Mutations in a nanobody modelled against a WG repeat-containing protein

The target was a WG repeat-containing protein from Bacteroidales, possibly a single domain of it. The modelled site comprised a strand near its N terminus, the loop that follows, and a neighbouring stretch of strand and loop.

Target sequence: MDSTNWVFVDKEMNIISEEYEDVQPFNEGYAAVKKNNLWGYIDTTFQVKISYKYDQCSSFKNGLASFEIRGGKSLIIEGYINKKGEVVWQKEYSNWQ

Starting nanobody (VHH) sequence: QVQLVESGGGLVQAGGSLRLSCAASGYLPSDTWMGWFRQAPGKEREGVAAMGLSSGTTLYADSVKGRFTISRDKGKNTVYLQMDSLKPEDTATYYCAAMRWTADVLIVKHWGQGTQVTVSS

Folding the sequences together gives this model.
């Protein structure tokens, strides 16, 4: 699989987005997209609405998306964000070995 | 994982025809669309045609409407692109792609390796 060739295409067969390293489908008006090994979110106009900063994330469901950030030294932050990108809950723990 | 294998490219004179094939191996969900994109040297990759494997619904880029026809082998994960009335500007590497709808757009997930089509004047 080519890590830089994920694109969105319209009904006229036009490529309408930049290339991404990975993409999740649109849900609730947002799609998770990966660039430079980090996930962020775009809206249906392909504008970045939640900046690239997550190591893992989910699609939005019921106004929330899960995320994971690796904080170095095996630390993991995981939690949920709303559509403004605000953390509504998070937990930090060590992924030591 | 899913692999897409194109065949049928070649050299043809303007006005001629070619038929491309693409077979997918691996699992594809029933709502998968398969299609064709192309990229000429020094140009951006562009869409050509796509078809829903279950629905048979087709989409075409304006530049190929009336000249190219996408079809499928029903019950198989294989699509074909019949290219008629070929022009030198159709010269490109043609890539098979597997994609799915999300909202009102297609998302391309899998690409083939490409097959060369060269149309001489």
């Amino acid at each position: 699989m080519d890590s830089t060739n994920w694109v969105f295409v319209d009904k006229e067969m036009n490529i309408i987005s930049e290339e991404y390293e990975d993409v999740q489908p649109f849900n609730e008006g947002y799609a998770a997209v990966k660039k430079n090994n980090l996930w962020g979110y775009i809206d249906t106009t392909f504008q970045v609405k939640i900046s690239y900063k997550y190591d893992q994330c989910s699609s939005f469901k019921n106004g929330l998306a899960s995320f994971e950030i690796r904080g170095g030294k095996s630390l993991i932050i995981e939690g949920y964000i709303n559509k403004k990108g605000e953390v509504v809950w998070q937990k930090e723990y060590s992924n030591w070995q | 994982q899913v692999q897409l294998v194109e065949s049928g490219g070649g050299l043809v004179q303007a006005g001629g025809s070619l038929r491309l094939s693409c077979a997918a191996s691996g699992y594809l969900p029933s709502d998968t669309w398969m299609g064709w994109f192309r990229q000429a040297p020094g140009k951006e990759r562009e869409g050509v045609a796509a078809m829903g494997l279950s629905s048979g619904t087709t989409l075409y880029a304006d530049s190929v409407k009336g000249r190219f026809t996408i079809s499928r082998d029903k019950g198989k994960n294989t699509v074909y692109l019949q290219m008629d009335s070929l022009k030198p500007e159709d010269t490109a590497t043609y890539y098979c792609a597997a994609m799915r709808w999300t909202a009102d757009v297609l998302i391309v997930k899998h690409w083939g390796q490409g097959t060369q089509v060269t149309v001489s004047s």

All structures and outcomes came from computing and comparing predicted interfaces, and none was measured. Residues were numbered sequentially along each chain, without an antibody numbering scheme.

In the starting model, the binder's CDR3 ran alongside the target strand, with Leu106 and Val108 forming backbone hydrogen bonds to target Val9 and Val7, respectively. Binder Thr102, Val105, Ile107 and Lys109 together covered a largely hydrophobic surface that included target Trp6, Phe8, Val23, Pro25 and Phe26. Framework and CDR2 residues met the target loop bearing Lys11, Met13 and Ile15.

1. The affinity of the A50R+L106I mutant was estimated to be far lower than that of the starting design. Binder Ala50 in CDR2 had rested against target Met13, and binder Leu106 had paired its backbone with target Val9. The mutant could not be placed reliably on the target, so its contacts were unknown. A long, charged arginine may have been ill suited beside the methionine, or the β-branched isoleucine may have disturbed the strand, but the two effects could not be separated. Neither mutation was kept.

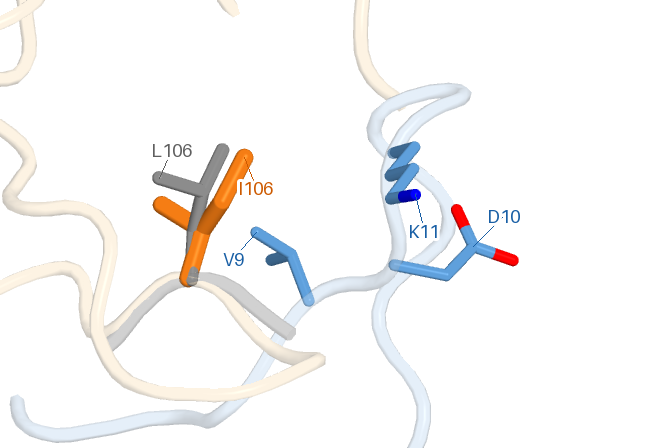
L106I beside target Val9, Asp10 and Lys11, with the old side chain in gray, the new one in orange and target residues in blue. The close-ups each come from a single predicted structure, whose polar contacts are dashed; the text counts only contacts that most of the models share.

2. L59M+A103V was predicted to weaken binding to the target. At binder position 59 in CDR2, methionine lay against target Lys11 and Met13 as leucine had, and at position 103 in CDR3, valine only grazed target Phe26, as alanine had. Binder Ile107 additionally reached target Pro25. These nearly unchanged contacts did not explain the decline or show which mutation caused it, and the starting design was retained.

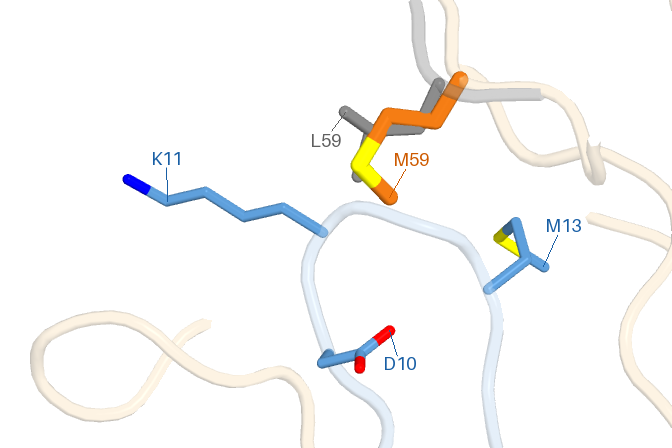
L59M with target Asp10, Lys11 and Met13.

3. In the model, binding after P29S moved neither up nor down appreciably relative to the best design so far. Binder position 29, in CDR1, made no persistent contact with the target as either proline or serine. Exchanging a rigid ring for a small polar side chain probably mattered little at this distance from the site. The mutation was not carried forward.

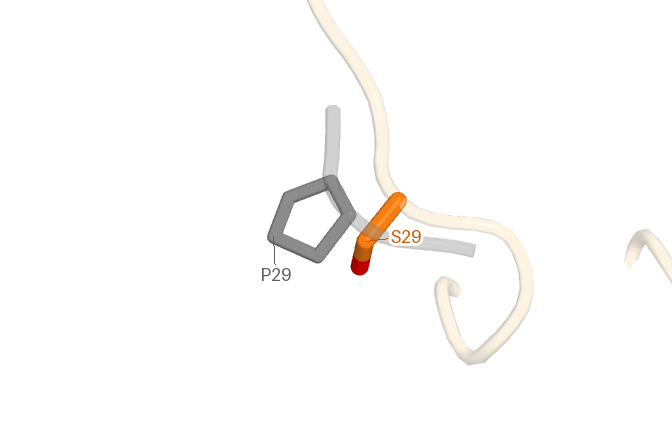
P29S, with no target residue near enough to be drawn.

4. A50I had essentially no effect on predicted binding. The larger isoleucine met target Met13, as alanine had. Binder Arg45, Leu106 and Ile107 gained packing against target Met1, Val9 and Pro25, respectively, whereas binder Phe37 parted from target Met13 and Ile15, and binder Leu59 from target Lys11. The added hydrophobic bulk appeared to redistribute contacts without net benefit, and alanine was kept.

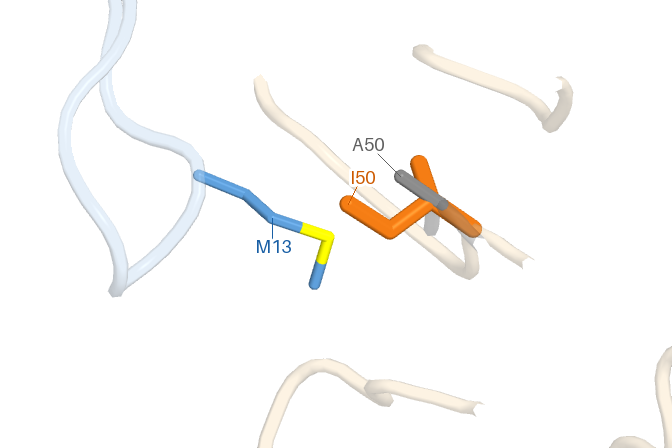
A50I with target Met13.

5. L106Y was computed to give what was probably a much worse binder. The tyrosine preserved the backbone hydrogen bond to target Val9 and added packing against target Val9, Asp10 and Lys11, while binder Ile107 reached target Pro25. However, binder Thr102 lost both its contact with target Phe8 and its hydrogen bond to the backbone of target Phe26, and binder Leu59 left target Lys11. Accommodating the aromatic ring may have displaced more valuable interactions elsewhere in CDR3. The mutant was set aside.

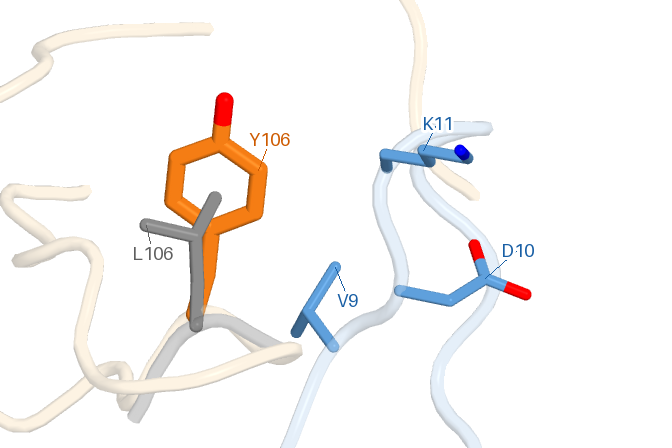
L106Y with target Val9, Asp10 and Lys11.

6. Carrying V108A, the binder was expected to attach to the target about as firmly as before. Alanine maintained the backbone hydrogen bond with target Val7 but gave up valine's packing against that residue. Binder Ile107 gained target Pro25, and binder Thr102 lost target Phe8. Position 108 therefore seemed to contribute mainly through its backbone. The starting design remained the best design so far.

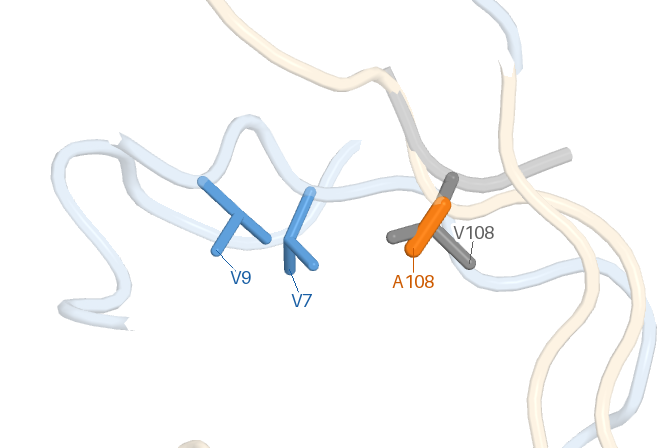
V108A with target Val7 and Val9.

7. The estimated affinity of the L59R+I107V mutant was lower than that of the best design so far. Binder Arg59 still contacted target Lys11 and Met13, but placed a positive charge near the lysine. Binder Val107, one carbon smaller than isoleucine, kept target Trp6 and Phe8 but no longer reached Val23. Charge repulsion, poorer hydrophobic filling or both could have been responsible, and neither mutation was retained.

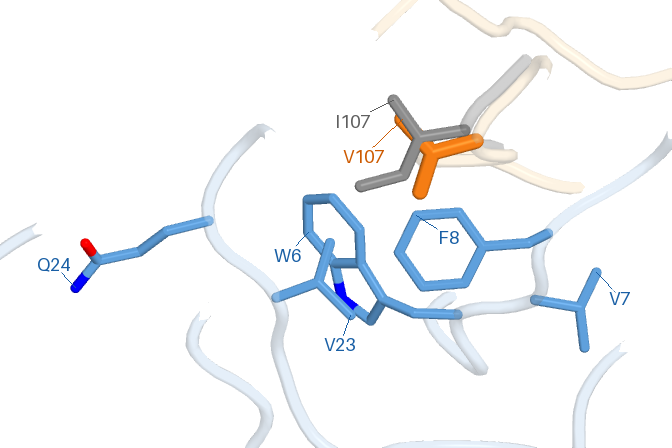
I107V with target Trp6, Val7, Phe8, Val23 and Gln24.

8. K109F strengthened predicted binding to the target. Both the lysine and the phenylalanine at this CDR3 position lay against target Trp6, and no other contact change was evident. The contacts alone thus did not explain the gain, which could have reflected either the new aromatic ring or the removal of a long, charged side chain from beside the indole. This mutant became the best design so far.

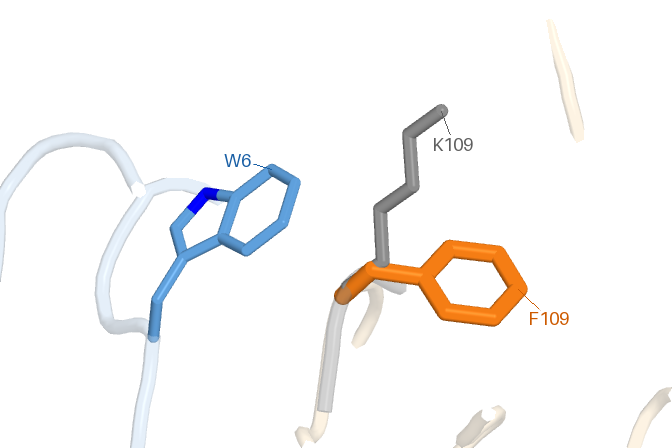
K109F with target Trp6.

9. After R100K, modelled binding stayed about level with that of the best design so far. Arginine and lysine at this CDR3 position each only brushed target Trp6 and Pro25. The exchange conserved a positive charge at the margin of the interface, which probably accounted for its neutrality. Binder Arg100 was retained.

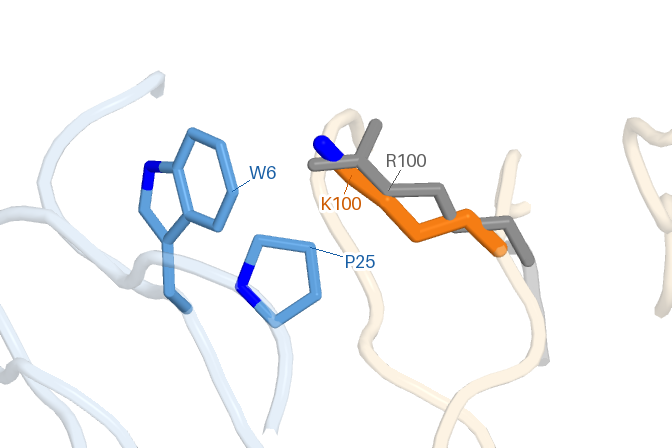
R100K with target Trp6 and Pro25.

10. T102N+A103G improved computed binding. Binder Thr102 had contacted target Phe8 and Pro25, whereas asparagine lay against Pro25 and Phe26, preserving the hydrogen bond to the Phe26 backbone. Binder Ala103 had by this stage rested on target Phe26, but glycine made no lasting contact. Binder Ile107 gained target Pro25, and binder Trp111 shifted its packing from target Asn5 to Ser3. Glycine's flexibility may have helped the asparagine settle against the target loop, although this mutant alone could not apportion the gain. Both mutations were carried forward alongside K109F.

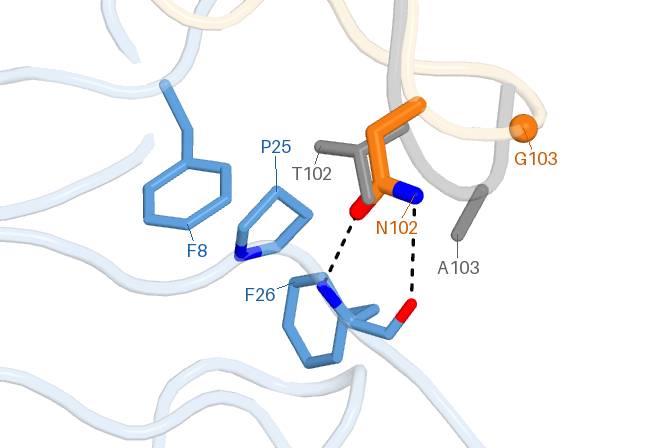
T102N+A103G with target Phe8, Pro25 and Phe26.

11. F109S yielded what was predicted to be a better binder. Serine still touched target Trp6, and the packing of binder Trp111 returned from target Ser3 to Asn5. An aromatic partner for the target tryptophan was evidently unnecessary. Because phenylalanine had surpassed lysine and serine surpassed phenylalanine, the position may have favored an uncharged side chain, with a small one fitting more easily. Ser109 joined Asn102 and Gly103 in the best design so far.

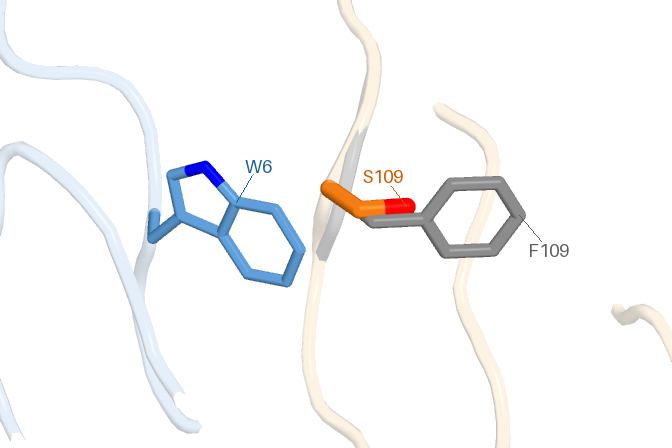
F109S with target Trp6.

12. With A50M, the binder was expected to hold the target with roughly equal firmness. Methionine took over alanine's contact with target Met13, while binder Phe37 lost its own contact there. Target Lys11 lost its packing with binder Leu59 and a salt bridge to binder Asp104 that was present in the best design so far. As with isoleucine, a larger nonpolar residue seemed to be tolerated at the expense of neighbouring contacts. The mutation was not adopted.

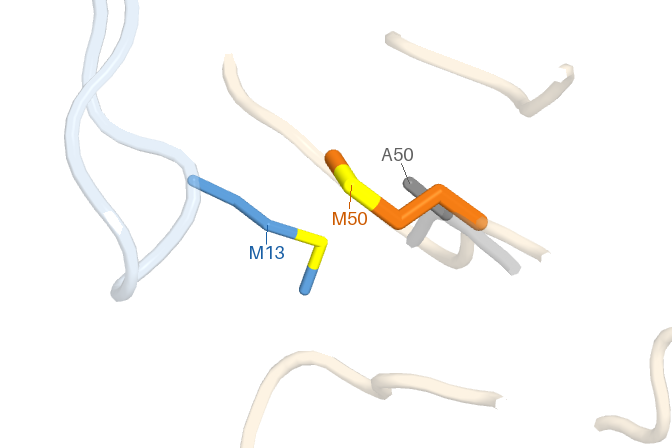
A50M with target Met13.

13. The N102T mutant's affinity was estimated to fall below that of the best design so far. The restored threonine kept the hydrogen bond to the backbone of target Phe26, but packed against target Phe8 and Pro25 instead of Pro25 and Phe26. The salt bridge between binder Asp104 and target Lys11 also disappeared. Since binder Gly103 stayed in place, this reversion isolated a benefit of asparagine, perhaps because its unbranched β carbon and amide suited the target loop better. Binder Asn102 was kept.

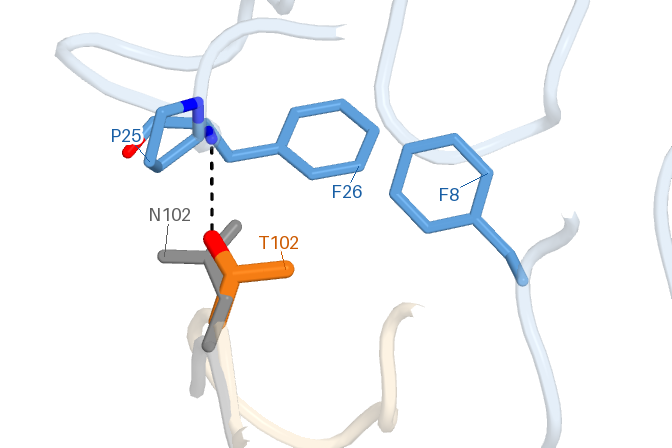
N102T with target Phe8, Pro25 and Phe26.

14. L59R+D104E greatly weakened predicted binding to the target. Binder Arg59 remained against target Lys11 and Met13, but binder Glu104 retained neither aspartate's packing nor its salt bridge with that lysine, despite having the same charge. Binder Trp101 also left target Lys11, and binder Asn102 lost target Pro25 and its hydrogen bond to target Phe26. A positive charge beside the lysine, combined with a longer acid, may have unsettled this part of CDR3. Neither mutation was tested alone, and both were discarded.

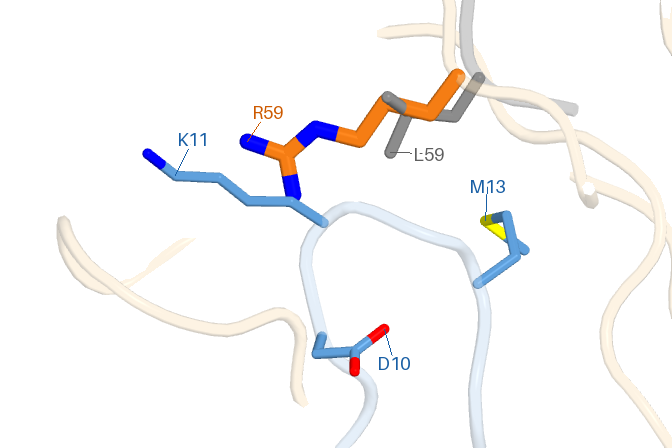
L59R with target Asp10, Lys11 and Met13.

15. I107V weakened modelled binding. Isoleucine had spanned target Trp6, Phe8, Val23 and Pro25, whereas valine fell short of Pro25. The salt bridge from binder Asp104 to target Lys11 was also lost, and new contacts of binder Arg45, Val105 and Trp111 with target Met1, Ile16 and Val7, respectively, did not compensate. Valine had also covered less of this hydrophobic patch in mutant 7, suggesting that the additional carbon helped to fill it. Isoleucine was retained.

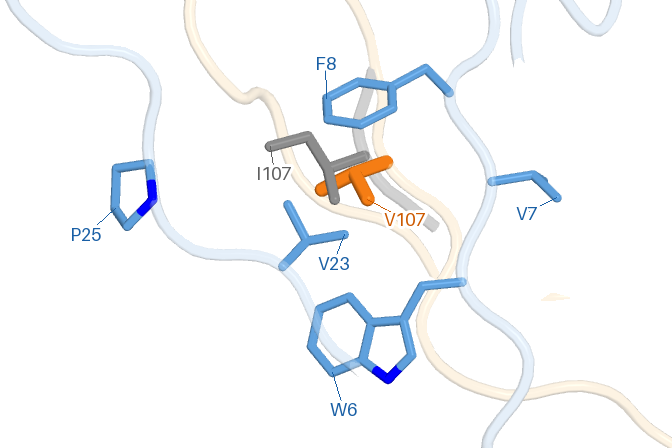
I107V with target Trp6, Val7, Phe8, Val23 and Pro25.

16. By prediction, S109P probably made a far poorer binder. Proline contacted target Trp6 as serine had, and binder Leu106 gained packing against target Val9, so the contacts did not account for the drop. Proline lacks an amide hydrogen and restricts backbone geometry, and it may have strained the chain immediately after binder Val108, which paired with the target strand. The mutation was not kept.

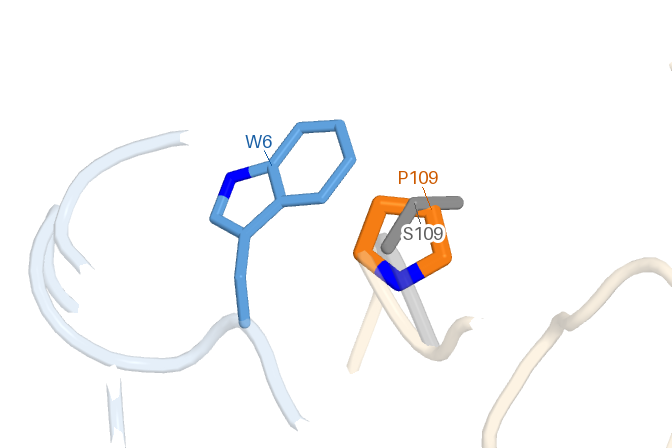
S109P with target Trp6.

The best design overall was mutant 11, which differed from the start by T102N+A103G+K109S. It was predicted to bind far better than the starting design, and its interface was modelled with confidence.

Final sequence: QVQLVESGGGLVQAGGSLRLSCAASGYLPSDTWMGWFRQAPGKEREGVAAMGLSSGTTLYADSVKGRFTISRDKGKNTVYLQMDSLKPEDTATYYCAAMRWNGDVLIVSHWGQGTQVTVSS

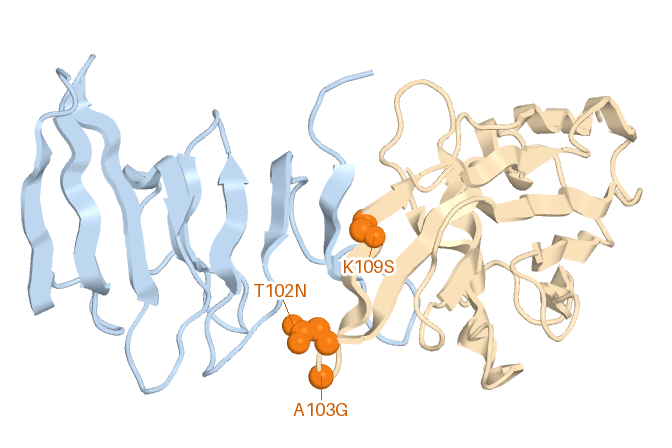
The whole final complex, with the target in pale blue, the binder in pale orange and the side chains that differ from the start as orange spheres.

Taken together, the predictions favored a binder whose CDR3 paired with the target strand through the backbones of positions 106 and 108. Leucine was the best residue seen at 106, while 108 accepted valine or alanine. Among the binder's side chains, they favored isoleucine at 107 to fill the patch formed by target Trp6, Phe8, Val23 and Pro25, and a small, uncharged serine at 109 beside target Trp6. Asparagine was preferred at binder 102 against target Pro25 and Phe26, accompanied by glycine at 103, whose separate contribution was not established.

Around target Lys11 and Met13, the favored binder kept nonpolar Ala50 and Leu59, together with Trp101 and acidic Asp104, although one mutant lost the aspartate's salt bridge without a net penalty. Binder framework residues Phe37, Arg45, Gly47 and Trp111, and Val105 in CDR3, completed the interface but were never varied. Larger nonpolar residues at binder 50 offered no gain. The predictions disfavored tyrosine at 106, valine at 107 and proline at 109 in the binder. Arginine at 50 or 59 and glutamate at 104 also appeared best avoided, with less certainty because each was examined only in combination with another mutation.